How does a small helical protein hold on to a surface where oily side chains sit right beside charged ones? That is the problem posed by this site on a putative integrase/recombinase protein from Ochrophyta. A binder must cover the nonpolar groups without cutting the polar ones off from water, unless it offers them new partners. All effects on binding described here come from computed assessments of predicted structures, so neither structures nor outcomes are measured.

The target sequence: MVKIKQEREEKETRKQARANRKRLPKRDPMTAEIYKELIKEAEGPTYLHVRLRLAFCLLAVTGVRINELVNIKISQLKTLTQESWIAIDRSKRGPSNHKAFLTKEGKKIIQDRKKDFQFIFLIKEPDAYVFTSEAKHYQKLRREAITKDVNKVMRSVSKQLPGQPNITSHSFRIGYITQLWKDSKDIEFVKQSIGHRTLDTTSAYVNKLSDQEEFISQLE

The starting design, a 68-residue minibinder: MTLEERLEAAVEHSRQEIRVLRRELREARRRGASPEEIRDIETEIREYEVYLRIAEYPLRRDRRRQRQ

Co-folded model of the target and the binder:
């Protein structure tokens, strides 16, 4: 009798855990610990490893989408490292050429990648794309190629971590929004830095004031 | 600057940084620095060796093509 009750309770607990995983937010937020594991996994002796670290860095510090990332030029990256902002063209839904500002954590991330930046600035002209193949310096990577590379590393790191967090490129945007909010406590500044045209998207994060700290904590 | 000139500048920069770091490594070993300090210097040398190799490879390949 007790054994049958325990087996039923364990079965229900497994069902609930399974259902809860499917009902959780689709993406876990990028954290400093996860970012460090991504950089560690992107260590290696090739141009592709340098390119991967640059991709993770820029995703983390600007919250850009992959289709925006592939359009970044060396001159824009220099502005980011020197002046703590980058102009991003969010042509689909946002104002053209809006500024994404570095967070306090973003400035540290930039400093940690100083050698990678110095190297890429030596080998590429200011009007070149940051993300190219090694052989074709003036031809930007297709979105699909960098997406494949980034996702492969994120899946590998997710499998190694406790809880196997669901990290995607969107996880970086969630982490960036969270850090901007923590730094400034100014929703209009957050909107400016992420390029939202409508209040609806950003306001969905903020207009639920009772849920705001829970939502931000979840994004951390 | 041309691509070749940029790659050569990256090679020279990387070689110079390696020379400086190797001097620092010798100094650190002589004064009995901690294993952590030694590993940090060695890691930085390996990082510049990677940059050096990345920049050198296209230069060597292009020079071979020009000799055809």
């Amino acid at each position: 009798m007790v054994k049958i009750k325990q087996e039923r309770e364990e079965k229900e607990t497994r069902k609930q855990a399974r259902a809860n995983r499917k009902r959780l937010p689709k993406r876990d937020p990028m954290t400093a610990e996860i970012y460090k594991e991504l950089i560690k996994e992107a260590e290696g002796p090739t141009y592709l490893h340098v390119r991967l670290r640059l991709a993770f860095c820029l995703l983390a510090v600007t919250g850009v989408r992959i289709n925006e990332l592939v359009n970044i030029k060396i001159s824009q990256l220099k502005t980011l490292t020197q002046e703590s902002w980058i102009a991003i063209d969010r042509s689909k839904r946002g104002p053209s050429n809006h500024k994404a500002f570095l967070t306090k954590e973003g400035k540290k991330i930039i400093q940690d990648r100083k050698k990678d930046f110095q190297f890429i600035f030596l080998i590429k002209e200011p009007d070149a794309y940051v993300f190219t193949s090694e052989a074709k310096h003036y031809q930007k990577l297709r979105r699909e190629a960098i997406t494949k590379d980034v996702n492969k590393v994120m899946r590998s790191v997710s499998k190694q971590l406790p809880g196997q967090p669901n990290i995607t490129s969107h996880s970086f945007r969630i982490g960036y929004i969270t850090q901007l909010w923590k730094d400034s406590k100014d929703i209009e500044f957050v909107k400016q830095s992420i390029g939202h045209r409508t209040l609806d998207t950003t306001s969905a994060y903020v207009n639920k004031l009772s849920d705001q700290e829970e939502f931000i904590s979840q994004l951390e | 600057m041309t691509l070749e000139e940029r790659l050569e500048a990256a090679v020279e920069h990387s070689r110079q940084e390696i020379r400086v770091l190797r001097r620092e490594l010798r100094e650190a070993r002589r004064r009995g620095a901690s294993p952590e300090e030694i590993r940090d210097i060695e890691t930085e040398i390996r990082e510049y060796e990677v940059y050096l190799r990345i920049a050198e490879y296209p230069l060597r390949r292009d020079r071979r093509r020009q000799r055809q």

Every substitution is made in the binder, and each trial is compared with the best design so far.

What happens with Arg6→Lys and Glu44→Ala together? The pair is predicted to be strongly deleterious. Arg6, on the first helix, hydrogen-bonds to the target's backbone at Phe121, Leu122 and Lys124, while Glu44, on the second, forms a salt bridge with the target's Lys115. The variant has no reliable placement. Lysine lacks arginine's broad spread of hydrogen-bond donors and alanine has no charge, so either could be responsible.

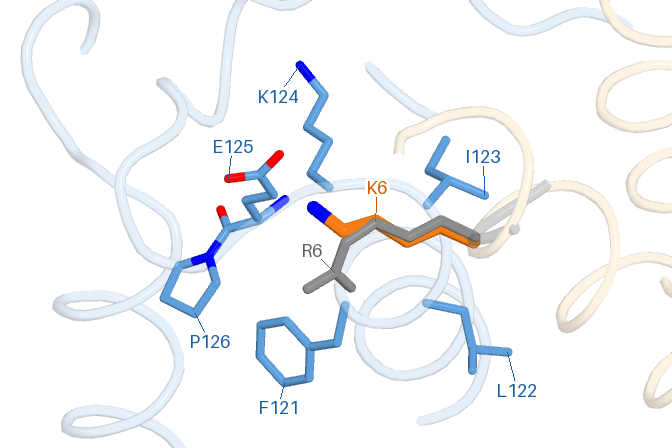
Arg6→Lys laid onto the earlier pose near target residues Phe121 to Pro126, with the old side chain gray, the new one orange and the target's residues blue. Dashes in these pictures mark polar contacts in a single prediction; a bond that most other predictions lack is treated as absent in the text.

How does Tyr51→Asn fare? By the model, it is far less likely to bind. From the second helix, Tyr51 lies against the target's Lys115, Asp116 and Phe119 and hydrogen-bonds to Asp116. With asparagine, no convincing complex emerges. It can still form hydrogen bonds, but probably lacks the reach and flat surface of the ring.

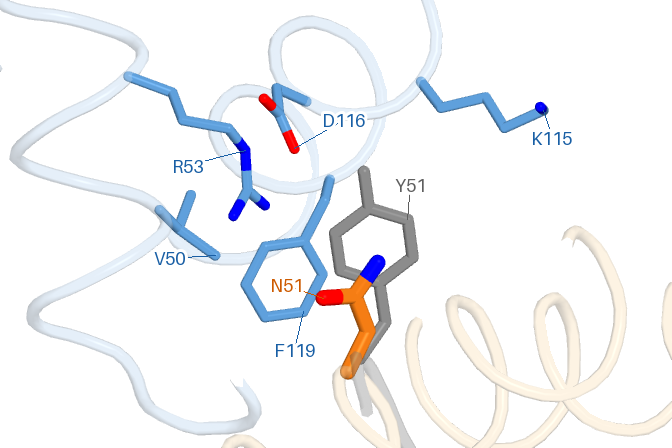
Tyr51→Asn on the earlier pose, with the target's Lys115, Asp116 and Phe119.

What about Tyr51→Arg with Ala55→Val? The prediction is strongly deleterious, and the binder's position becomes uncertain. Arginine is long, but trades the ring for a flexible chain and brings positive charge near the target's Lys115. Valine adds bulk on the second helix where Ala55 only grazes the target's Phe119. Their effects cannot be separated.

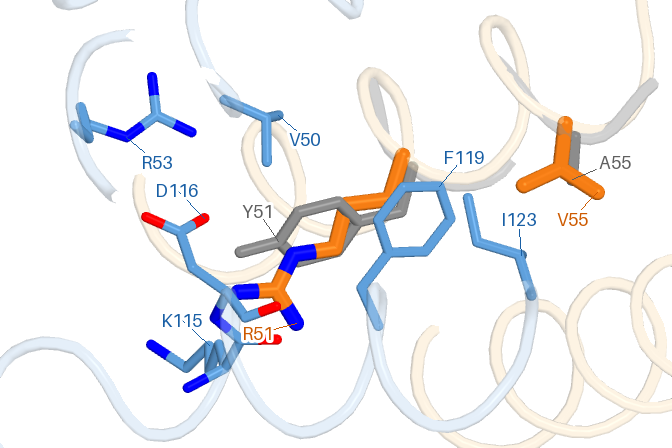
Tyr51→Arg and Ala55→Val on the earlier pose, near the target's Lys115, Asp116, Phe119 and Ile123.

What does Arg6→Leu do? It makes the design much less likely to bind, by the model, and leaves no dependable pose. Arg6 rests against the target's Ile123, Lys124 and Glu125, but leucine could at most imitate that packing. Its side chain cannot hydrogen-bond, which suggests that arginine's links to the target backbone matter.

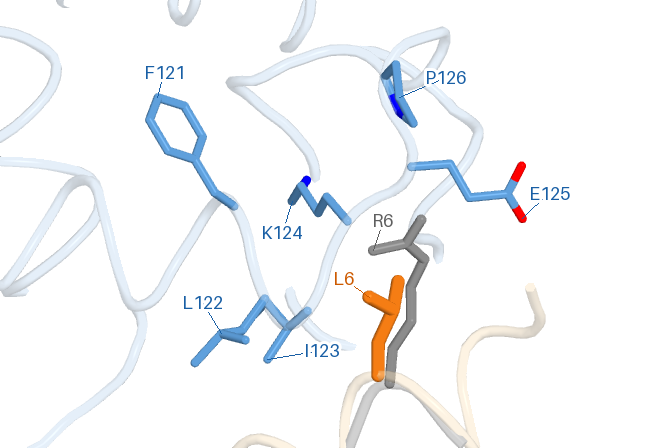
Arg6→Leu on the earlier pose, beside target residues Phe121 to Pro126.

How do Leu3→Tyr and Glu49→Gln perform? Together they are predicted to be beneficial. Near the start of the first helix, Leu3 only brushes the target's Ile123 and His137, whereas tyrosine settles against His137, ring beside ring. Position 49, on the second helix, makes no lasting contact before or after. Tyrosine is the likelier cause, though it is not tested alone. Both substitutions are carried forward.

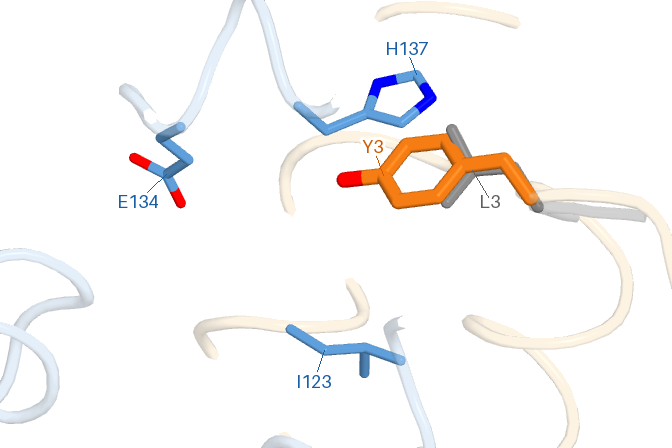
Leu3→Tyr with the target's Ile123, Glu134 and His137.

What comes of Leu7→Pro with Ala10→Met? The combination is predicted to be strongly deleterious. On the first helix, Leu7 contacts the target's Ile123, and Ala10 sits against its Phe119 and Leu122. The variant cannot be placed with confidence. Proline may distort the helix, and methionine may be too large for alanine's space.

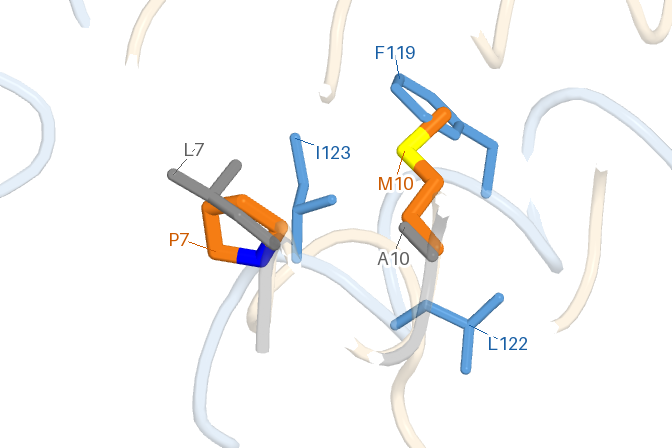
Leu7→Pro and Ala10→Met on the earlier pose, with the target's Phe119, Leu122 and Ile123.

And Leu7→Glu with Tyr51→Asp? This variant is far less likely to bind, by the model, and finds no credible pose. Glutamate would put a charge where leucine meets the target's nonpolar Ile123. Aspartate removes the ring and would face another acid, the target's Asp116. Either mismatch might be enough.

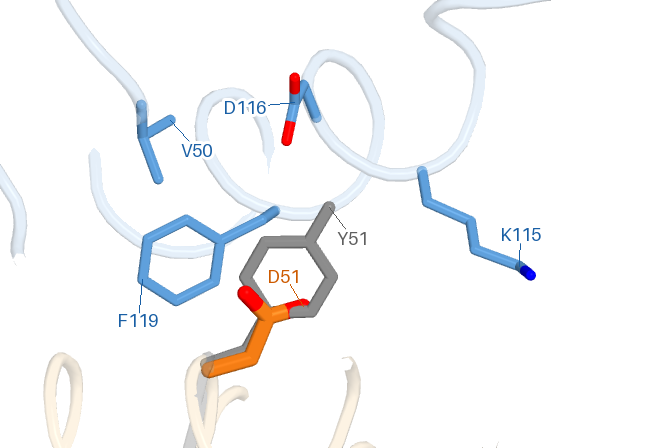
Tyr51→Asp on the earlier pose, near the target's Lys115, Asp116 and Phe119.

What is the effect of Tyr3→Phe with Ala55→Leu? It is predicted to be strongly deleterious, with no trustworthy placement. Phenylalanine keeps the kind of ring that meets the target's His137, losing only the hydroxyl. Leucine adds considerable bulk near the target's Phe119 and looks the more disruptive change, but this trial cannot show that.

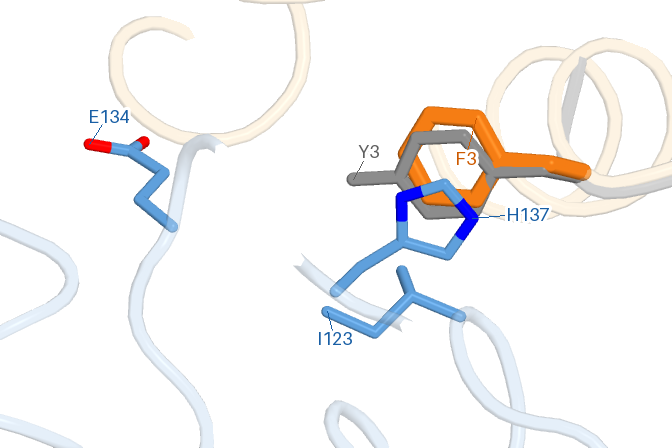
Tyr3→Phe on the earlier pose, with the target's Ile123, Glu134 and His137.

How does Tyr51→Asn behave with Tyr3 and Gln49 present? Again the model makes it far less likely to bind, and the pose is unresolved. In the best design so far, Tyr51 keeps its packing and hydrogen-bonds to the target's backbone at both Lys115 and Asp116. The contact at position 3 apparently cannot make up for losing these.

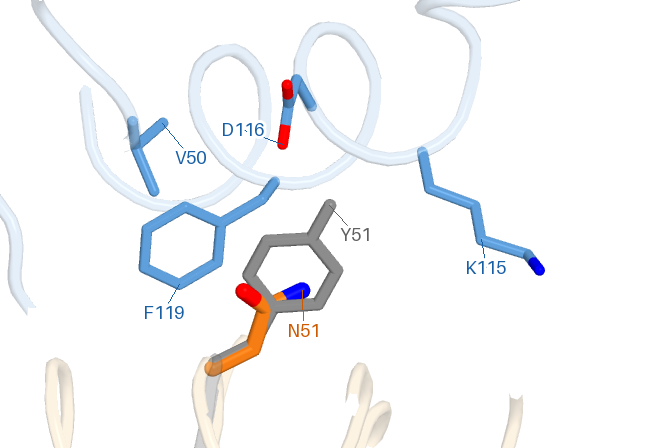
Tyr51→Asn on the earlier pose, beside the target's Val50, Lys115, Asp116 and Phe119.

What does Ala55→Lys do alone? It is predicted to be strongly deleterious. Alanine's faint contact with the target's Phe119 disappears, and lysine finds no stable partner. Elsewhere, Tyr3 gains a hydrogen bond to the target's Glu134 and Arg6 a salt bridge to its Glu125, but Arg6 loses its backbone hydrogen bonds to Phe121 and Lys124. The long side chain seems to shift the binder, at a cost the new contacts do not repay.

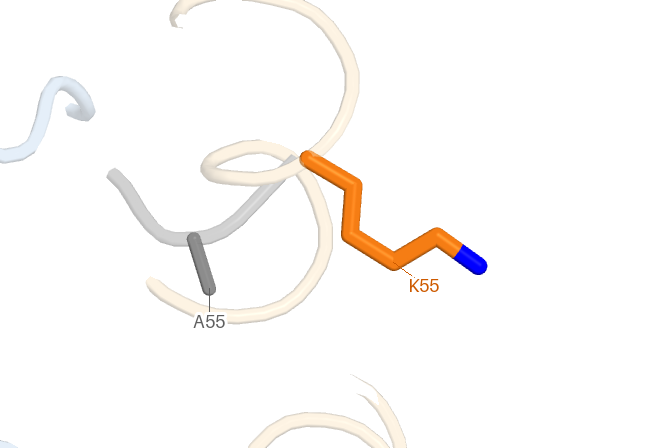
Ala55→Lys with the old binder laid onto the new pose and no target residue close enough to be drawn.

What about Ala55→Asn? The predicted effect is also strongly deleterious, this time without a well-defined complex. Alanine's light touch on the target's Phe119 hardly explains so large a loss. Asparagine is bulkier, polar and less suited to a helix, so the problem may be local fit.

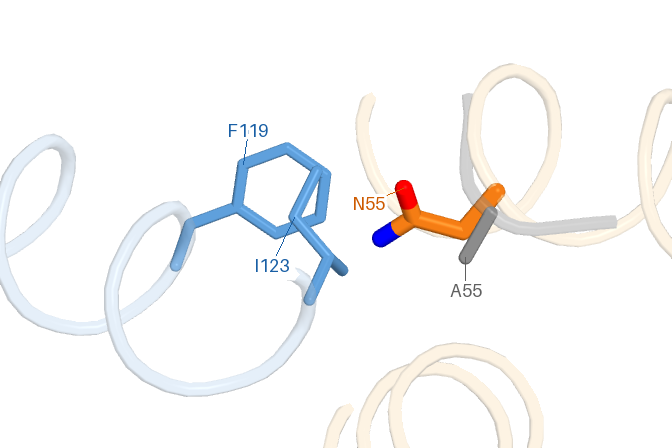
Ala55→Asn on the earlier pose, near the target's Phe119 and Ile123.

How does Pro58→Phe fare? By the model, it is more likely to bind. Pro58, late in the second helix, has no consistent target contact, while phenylalanine lies against the target's Tyr47 and Glu134. Further along, the binder's Arg61 and Arg65 gain hydrogen bonds to the target's backbone at Glu134 and Ala135, respectively. The ring adds packing, and removing proline may let the helix bring those arginines into reach. This substitution is kept.

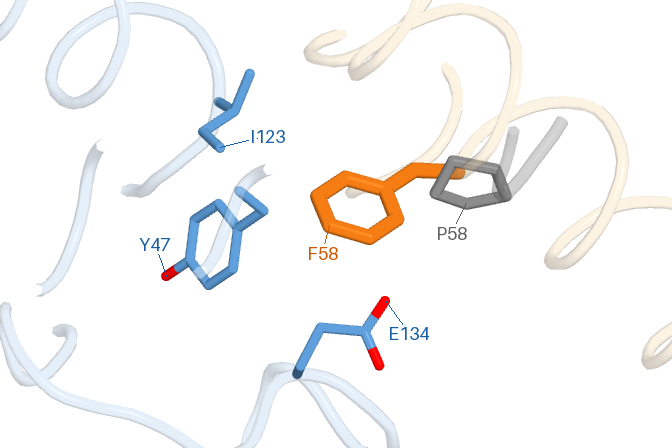
Pro58→Phe with the target's Tyr47, Ile123 and Glu134.

What follows from Glu44→Lys with Ala55→Pro? The pair is predicted to be deleterious, though less severely than the earlier losses. The salt bridge to the target's Lys115 is gone, and the like-charged Lys44 scarcely meets it. Pro55 is compact and does pack against the target's Phe119, but may strain the helix. Either could account for the decline.

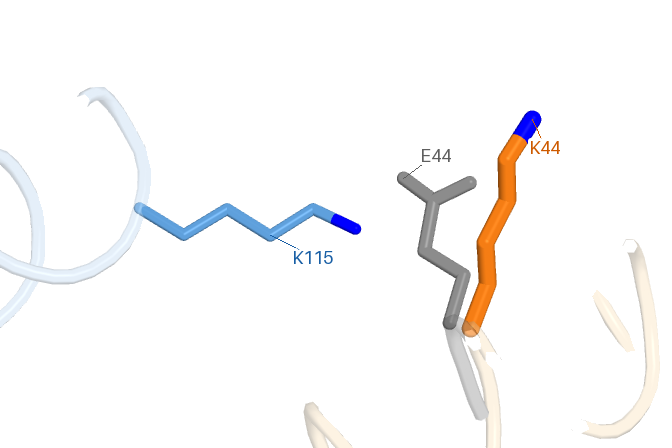
Glu44→Lys beside the target's Lys115.

What difference does Ala33→Ser make? It is predicted to be neutral. Position 33 lies in the loop between the binder's helices, and neither residue holds a contact with the target, so the added hydroxyl probably just meets water. Ala33 stays.

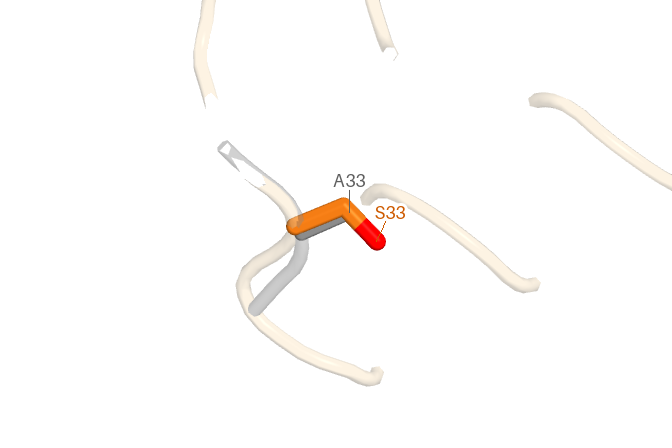
Ala33→Ser, with no target residue close enough to be drawn.

How do Tyr3→Trp and Tyr57→Leu compare? Their combined effect is predicted to be neutral. Tryptophan covers the target's Ile123 as well as His137, while Leu57, on the second helix, gives up tyrosine's marginal contact with the target's Glu134. Arg6 also loses its hydrogen bond to the target's Phe121, and Arg61 its packing on Ala135. Gains and losses may cancel, and neither substitution is kept.

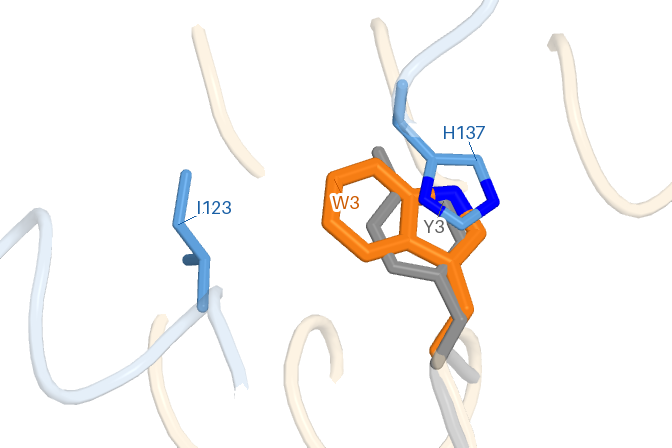
Tyr3→Trp with the target's Ile123 and His137.

The best design overall carries Leu3→Tyr, Glu49→Gln and Pro58→Phe. It has a confidently modelled interface and is predicted to be far more likely to bind than the starting design.

Its sequence: MTYEERLEAAVEHSRQEIRVLRRELREARRRGASPEEIRDIETEIREYQVYLRIAEYFLRRDRRRQRQ

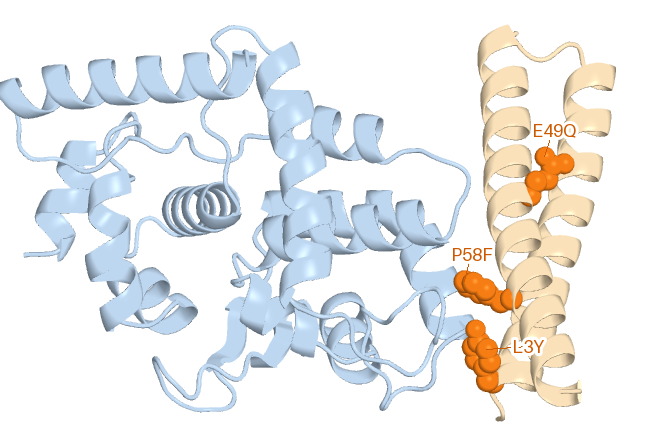
The whole final complex, with the target pale blue, the binder pale orange and the side chains that differ from the start as orange spheres.

So what does this target want? The predictions favor arginine at binder position 6, hydrogen-bonding to the target backbone from Phe121 to Lys124, and tyrosine at 51, packing on Phe119 and bonding to Asp116. They favor phenylalanine at 58 against the target's Tyr47, with Arg61 and Arg65 reaching its Glu134–Ala135 loop. Less certainly, since these positions change only in pairs, they favor an aromatic ring at 3 beside the target's His137, nonpolar Leu7 and small Ala10 against its Ile123 and Leu122, and an acid at 44 facing its Lys115. The binder's His13, Glu47, Tyr48, Val50 and Ile54 complete the modelled interface but are untested.

The predictions argue against replacing Arg6 or Tyr51, and probably against putting proline into the contacting helices. They also favor keeping position 55 as alanine: it has little contact with the target, yet every variant with a larger residue there is predicted to do worse.